Client: The target is a SiaC family regulatory phosphoprotein domain-containing protein from Bacteroidota. Its largely helical site mixes greasy side chains with charged ones, many of them acidic. How does a nanobody cover the first kind without leaving the second unpaired?

Target: MKSYSVNGTLVSPAVDFNIETRVLEISGYSRPENVRDFYFPLIQWLDDLNVFLVNNRSLNVSIEPFTFKFKFIYFNSSSAKFIYDIIIMLNNFQKDGFPMKIYWYYDADDDELREAGEELSDMANVPFFYVESKRE

Starting nanobody: QVQLVESGGGLVQPGGSLRLSCAASGFTISDYWMTWVRQAPGKGPEWIAVIFTEESPSRTDSTKGRFTISRDNAKNTLYLQMTSLKPEDTALYYCAKVGLMDSRRYYRGPGTQVTVSS

The predicted pose of the binder on its target:
């Protein structure tokens, strides 16, 4: 199973899915021209990770959790649907017995971003850890 | 200009069924995420069901299949079909247009009361 990374742009997030550290991160702006083309590889990678973990359950002696970090500055509504789908997939990891900690980052002066995280968490019934960031 | 008006609530016995309606005006419901939320006295809001846009046709619910969200695009109307009702389902039910970061405006209706009592 290989790590996955994508450089961010002015309209699309940076992605850093590191299998060795068990830290999965998506950050920046999300308003890509073709939102499906951006997000389907991420969703496929997460599905492949779940399949890999299930197929190696008897050999997987580590109990260290994966950490998923949402570090958005902004996302549009079409991105939000894929973000919701990712949240559901992360919850299914937990239900399958693979510990997954979910962190939602927001800037201290960005109430809208914090509230968007709360909306997604509530609709998905998946709890987040909320992390306030400072832009100094 | 945006308006949501719920109807179909009432008093029902345990095990009964109800269908709630939410008539929408000022926007096209199939372009937005639409939800049903309930609030019992002294409790926080509880998200019951969500239906996504026409472009991403799916739905979820938190009731283990007892409640089904749907919409009729021709009538611009959202529905909640409720079955196997329990006293714990007693609450004010309202529909909502989800805000998130793109719309910046969350709208909800005034709600319709559902009371499940023997």
């Amino acid at each position: 199973m290989k790590s996955y990374s994508v450089n961010g742009t002015l309209v699309s997030p940076a992605v850093d899915f590191n299998i060795e550290t068990r830290v999965l991160e998506i950050s920046g702006y999300s308003r890509p021209e073709n939102v499906r083309d951006f997000y389907f590889p991420l969703i496929q990678w997460l599905d492949d990770l779940n399949v890999f973990l299930v197929n190696n359950r008897s050999l997987n002696v580590s109990i260290e959790p994966f950490t998923f970090k949402f570090k958005f500055i902004y996302f549009n509504s079409s991105s939000a649907k894929f973000i919701y789908d990712i949240i559901i997939m992360l919850n299914n990891f937990q239900k399958d017995g693979f510990p997954m900690k979910i962190y939602w980052y927001y800037d201290a002066d960005d109430d809208e971003l914090r509230e968007a995280g709360e909306e997604l968490s509530d609709m998905a019934n998946v709890p987040f850890f909320y992390v306030e960031s400072k832009r100094e | 200009q945006v308006q949501l008006v719920e109807s179909g609530g009432g008093l029902v016995q345990p095990g009964g069924s109800l269908r709630l309606s939410c008539a929408a005006s000022g926007f096209t419901i199939s372009d937005y995420w639409m939800t049903w939320v309930r609030q019992a006295p002294g409790k926080g809001p509880e998200w019951i069901a969500v239906i996504f846009t026409e472009e991403s046709p799916s739905r979820t619910d938190s009731t283990k299949g007892r409640f089904t969200i749907s919409r009729d695009n021709a009538k611009n109307t959202l529905y909640l079909q409720m079955t196997s009702l329990k006293p714990e389902d007693t609450a004010l039910y309202y529909c909502a247009k989800v805000g998130l970061m793109d719309s910046r405006r969350y709208y909800r209706g005034p709600g319709t009361q559902v009371t499940v009592s023997s």

Consultant: We can compare variants, each against the reference, meaning the best design so far. Every structure and binding outcome here is computed, and none is measured. Numbering is sequential along each chain, with no antibody scheme.

Client: Does the first step, serine in place of the binder's Met101, improve binding?

Consultant: No, predicted binding declines sharply. This CDR3 methionine rests against the target's Tyr74, Phe75 and Leu113. Serine yields no reliable complex, probably because it is too short and polar for that patch.

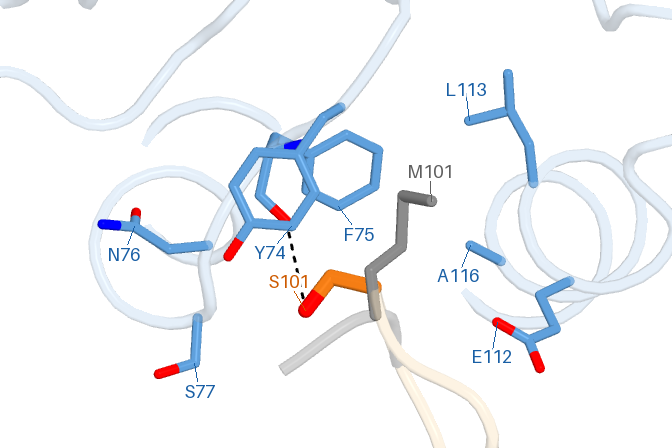
Serine (orange) in place of Met101 (gray), with target residues in blue, including Tyr74, Phe75 and Leu113. Throughout, dashed lines are the polar contacts of just the one model drawn; the text counts only contacts that most of the models share.

Client: With tyrosine in place of Leu100, how well does the nanobody bind?

Consultant: Probably far less well, as modelled. Leucine lies against the target's Glu119 and Leu120, its backbone hydrogen-bonding to Glu119. Tyrosine leaves the docking uncertain, suggesting that its ring is too bulky here.

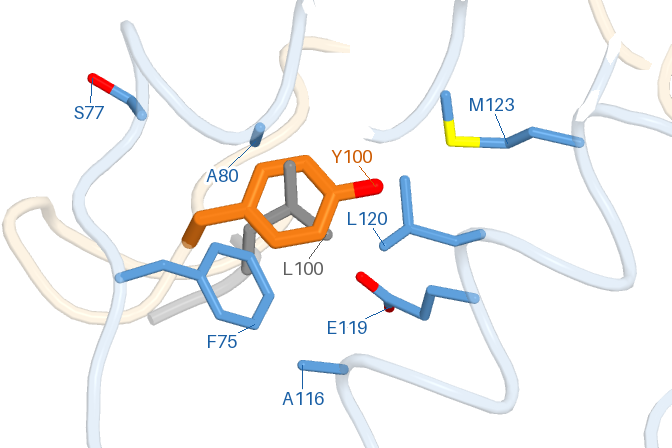
Tyrosine in place of Leu100, near target Ala116, Glu119 and Leu120.

Client: What is the expected effect of arginine in place of Tyr106?

Consultant: It is expected to enhance binding, and is carried forward. The CDR3 tyrosine only grazes the target's Glu119, whereas arginine forms a salt bridge with it and hydrogen-bonds to the backbone of target Glu115. Charge pairing plausibly outweighs two losses: binder Trp33's contact with target Tyr84, and binder Leu100's backbone bond.

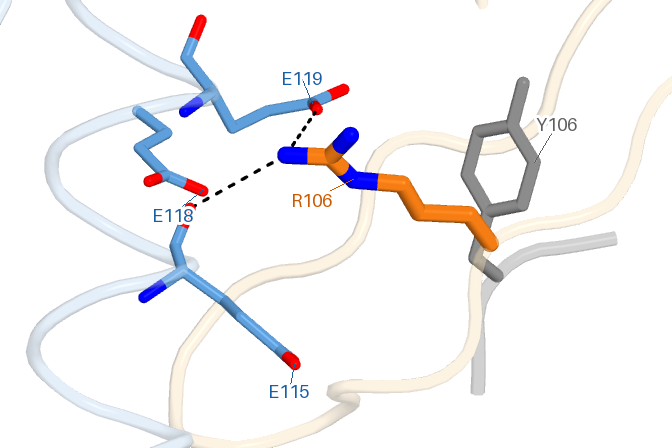
Arginine in place of Tyr106, near target Glu115, Glu118 and Glu119.

Client: Does glycine in place of Phe52 improve on that reference?

Consultant: No, predicted binding falls steeply. The CDR2 ring covers the target's Lys81 and Tyr84. Glycine removes that surface and may loosen the loop, and no convincing arrangement emerges.

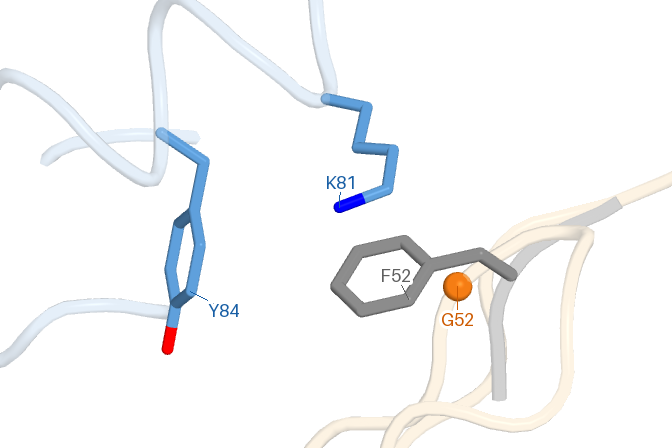
Glycine in place of Phe52, near target Lys81 and Tyr84.

Client: How does it bind with isoleucine in place of Pro57?

Consultant: Probably better, by prediction, so isoleucine stays. Neither residue keeps a steady contact with the target, but the binder's neighbouring Ser58 now touches and hydrogen-bonds to target Tyr84. Removing proline's backbone restraint may let CDR2 settle differently.

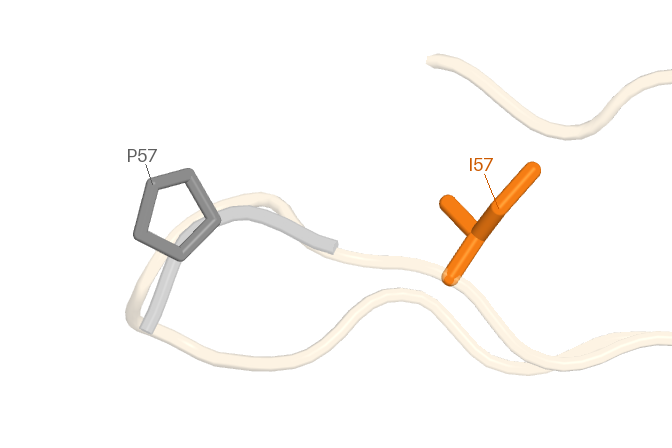
Isoleucine in place of Pro57, with the old binder overlaid on the new pose and no target residue near enough to draw.

Client: What should I expect from glycine in place of Ser103?

Consultant: Stronger predicted binding, and glycine joins the reference. Serine only brushes the target's Ser77, while glycine's backbone hydrogen-bonds to target Glu112. Binder Asp102 trades target Asn76 and Ser77 for Tyr74, and binder Leu100 reaches target Ala116. Glycine's flexibility may allow this rearrangement of CDR3.

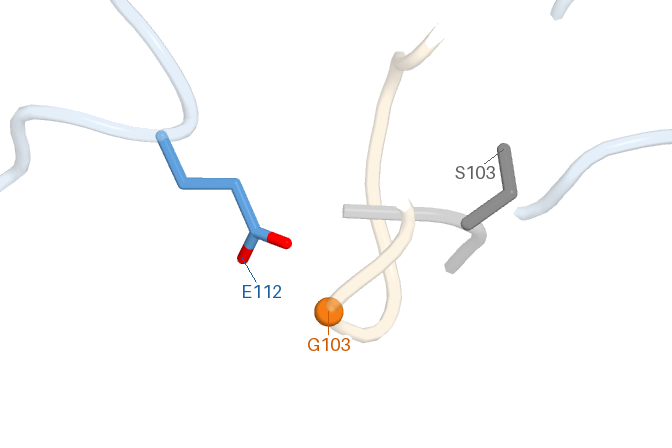
Glycine in place of Ser103, near target Glu112, with the old binder overlaid on the new pose.

Client: Is binding improved by isoleucine in place of Arg105?

Consultant: No, it is predicted to decline greatly. This CDR3 arginine forms a salt bridge with the target's Glu115, and the variant has no dependable pose. A greasy, branched side chain may suit these acidic surroundings poorly.

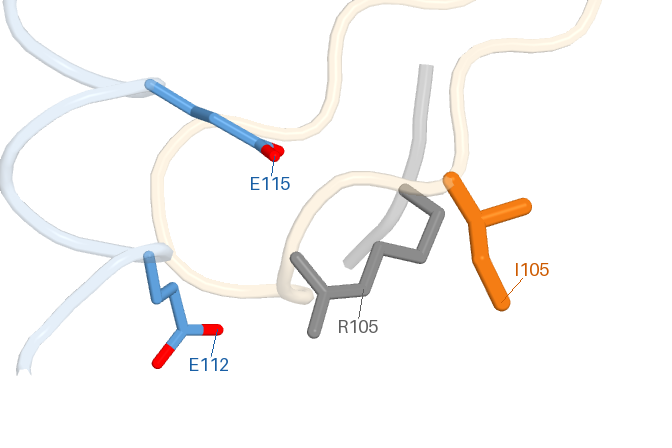
Isoleucine in place of Arg105, overlaid on the earlier pose, near target Glu112 and Glu115.

Client: And how does it bind with lysine in place of Arg105?

Consultant: Probably better, as computed, and lysine is kept. The salt bridge goes, with no steady contact replacing it, and binder Val98 leaves target Glu119. However, the backbones of binder Trp47 and Leu100 gain hydrogen bonds to target Asn125 and Glu119, respectively. So the lost bridge alone cannot explain isoleucine's result; a flexible, positive side chain may be what matters.

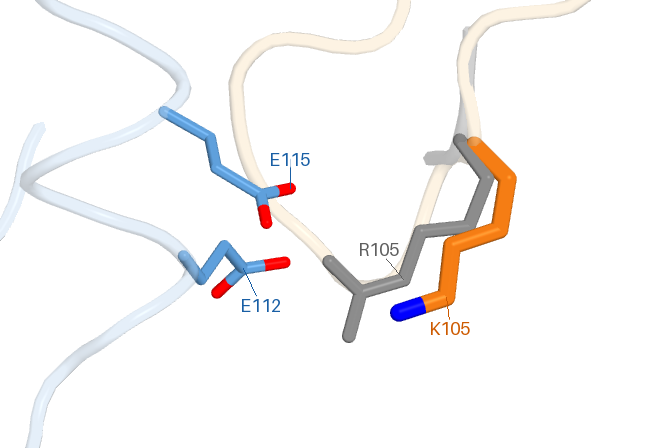
Lysine in place of Arg105, near target Glu112 and Glu115.

Client: What is the expected effect of methionine in place of Trp33?

Consultant: It is expected to diminish binding severely. This CDR1 tryptophan spans the target's Ala80, Lys81, Tyr84, Leu120 and Met123. Methionine gives no trustworthy complex, presumably because a thin chain cannot replace a broad ring system.

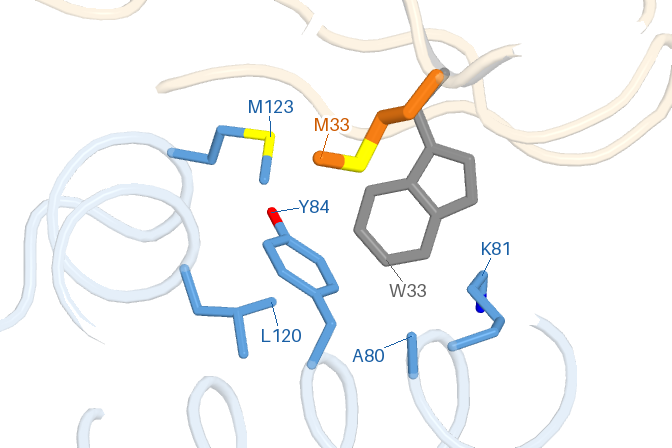
Methionine in place of Trp33, overlaid on the earlier pose, near target Ala80, Lys81, Tyr84, Leu120 and Met123.

Client: Does serine in place of Gly99 improve on the reference?

Consultant: No, modelled binding drops a long way. The CDR3 backbone still bonds to target Glu119, which even gains contacts with binder Leu100 and Arg106. But binder Trp33 loses target Tyr84, and hydrogen bonds to target Asn125 and Tyr74 disappear. Even a small side chain may shift how the nanobody sits.

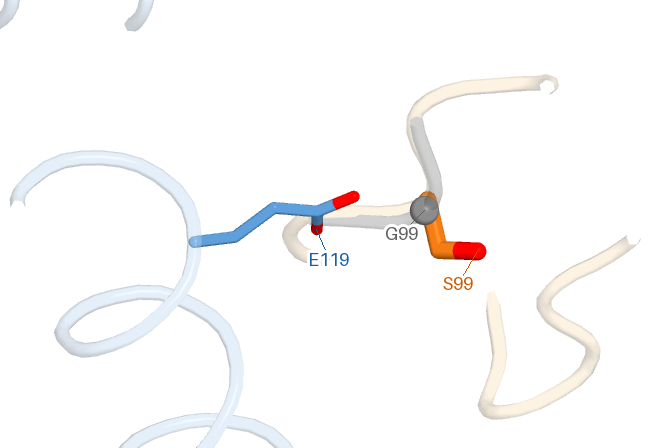
Serine in place of Gly99, near target Glu119.

Client: How does it bind with arginine in place of Ser56?

Consultant: Probably less well, by prediction. The CDR2 serine skims target Lys81. Arginine forms a salt bridge with target Asp85, and binder Glu54 forms one with target Lys81, yet binder Trp33 loses target Leu120. The new charge pairs may not repay the disturbed packing.

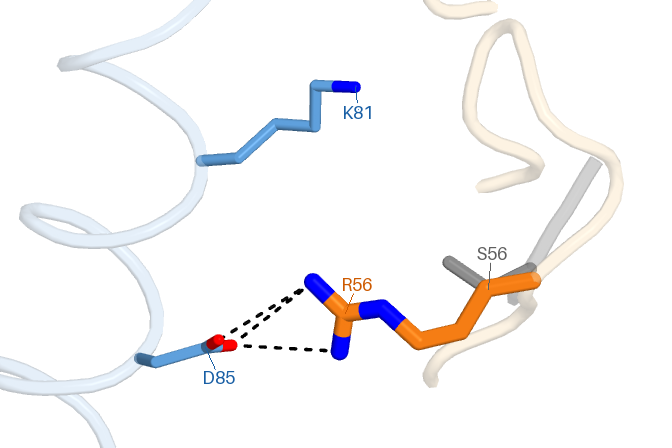
Arginine in place of Ser56, near target Lys81 and Asp85.

Client: What should isoleucine in place of Asp102 do?

Consultant: It is expected to weaken binding greatly. Aspartate hydrogen-bonds to target Tyr74 and, through its backbone, Glu112; isoleucine merely leans on Glu112. Binder Met101 also moves from target Glu112 and Leu113 to Asn76 and Ser77, suggesting that those bonds position the loop.

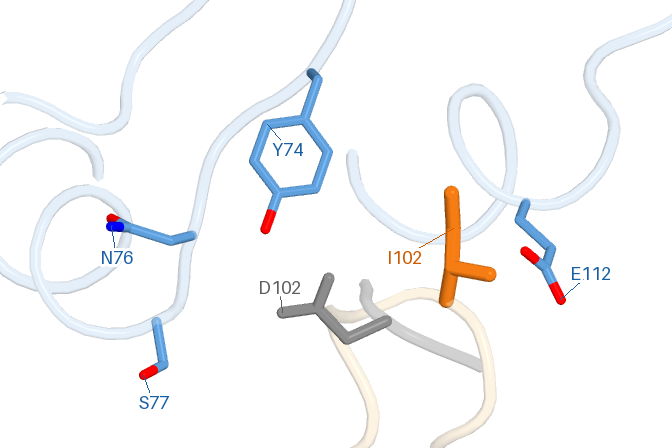
Isoleucine in place of Asp102, near target Tyr74, Asn76, Ser77 and Glu112.

Client: Does leucine in place of Gly99 improve binding?

Consultant: No, computed binding is far worse. Glycine's backbone bonds to target Glu119, whereas leucine leaves no credible docking. Together with serine, this suggests too little room, or a backbone shape that needs glycine.

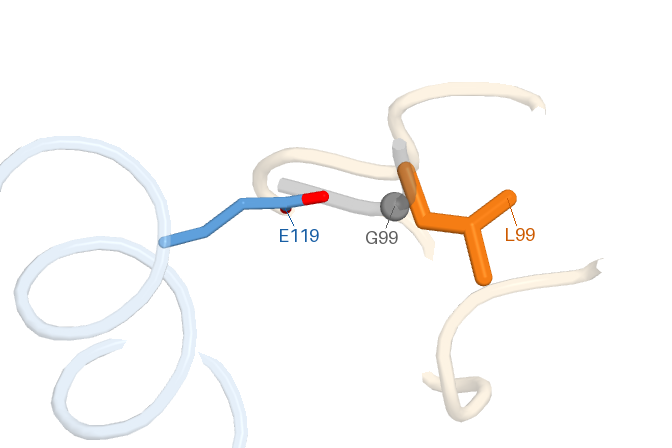
Leucine in place of Gly99, near target Glu119.

Client: How does it bind with isoleucine in place of Val50?

Consultant: Probably about as well, as modelled, so valine stays. This CDR2 valine scarcely reaches the target's Tyr84 and Met123, and isoleucine presses against both. Packing on target Glu119 also grows, but binder Trp47 loses its bond to target Asn125, perhaps cancelling the gains.

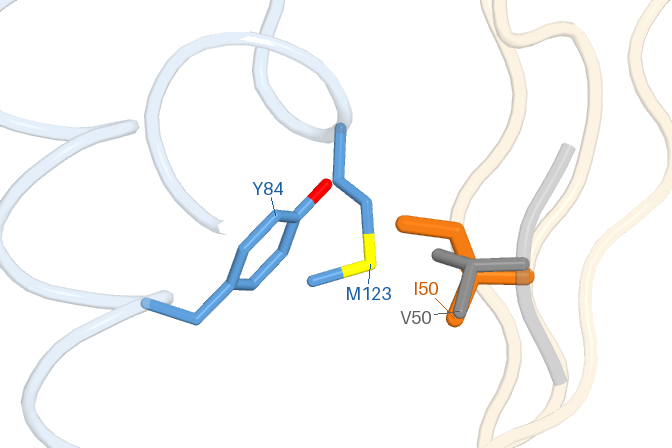
Isoleucine in place of Val50, near target Tyr84 and Met123.

Client: What is the expected effect of phenylalanine in place of Trp33?

Consultant: A large loss of predicted binding. Tryptophan stretches from the target's Ala80 and Tyr84 across to Leu120 and Met123, while phenylalanine gives no well-defined complex. Being aromatic is apparently not enough, and the indole's size and shape probably count.

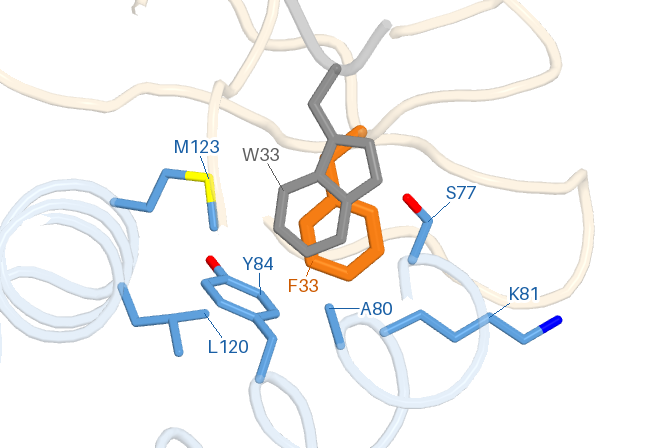
Phenylalanine in place of Trp33, near target Ala80, Lys81, Tyr84, Leu120 and Met123.

Client: Which variant ranks highest overall?

Consultant: The one with isoleucine in place of Pro57, glycine in place of Ser103, lysine in place of Arg105 and arginine in place of Tyr106. It is predicted to bind far better than the start, with a confidently modelled interface.

Its sequence: QVQLVESGGGLVQPGGSLRLSCAASGFTISDYWMTWVRQAPGKGPEWIAVIFTEESISRTDSTKGRFTISRDNAKNTLYLQMTSLKPEDTALYYCAKVGLMDGRKRYRGPGTQVTVSS

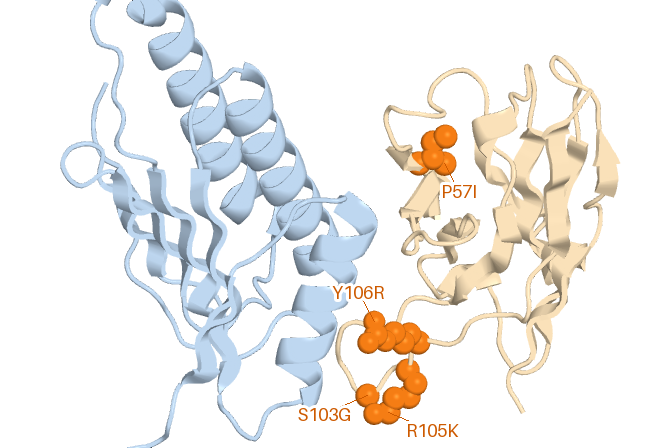
The final complex, with the target pale blue, the binder pale orange and the substituted side chains as orange spheres.

Client: So what does this target want from a binder?

Consultant: The predictions favor closely fitted hydrophobic side chains: binder Trp33 and Phe52 over target Lys81 and Tyr84, binder Leu100 against target Ala116 and Leu120, and binder Met101 on target Tyr74, Phe75 and Leu113.

Around these, they favor the binder's Gly99 and Gly103, whose backbones bond to target glutamates, and Asp102, which bonds to target Tyr74. Beside the acidic helix they prefer binder Lys105 and Arg106, the latter pairing with target Glu118 in the final design. Binder Ile57 seems to help indirectly, through Ser58.

They argue against shrinking the binder's Trp33, Phe52 or Met101, putting tyrosine at position 100 or arginine at 56, adding a side chain at 99, and placing greasy isoleucine at 102 or 105.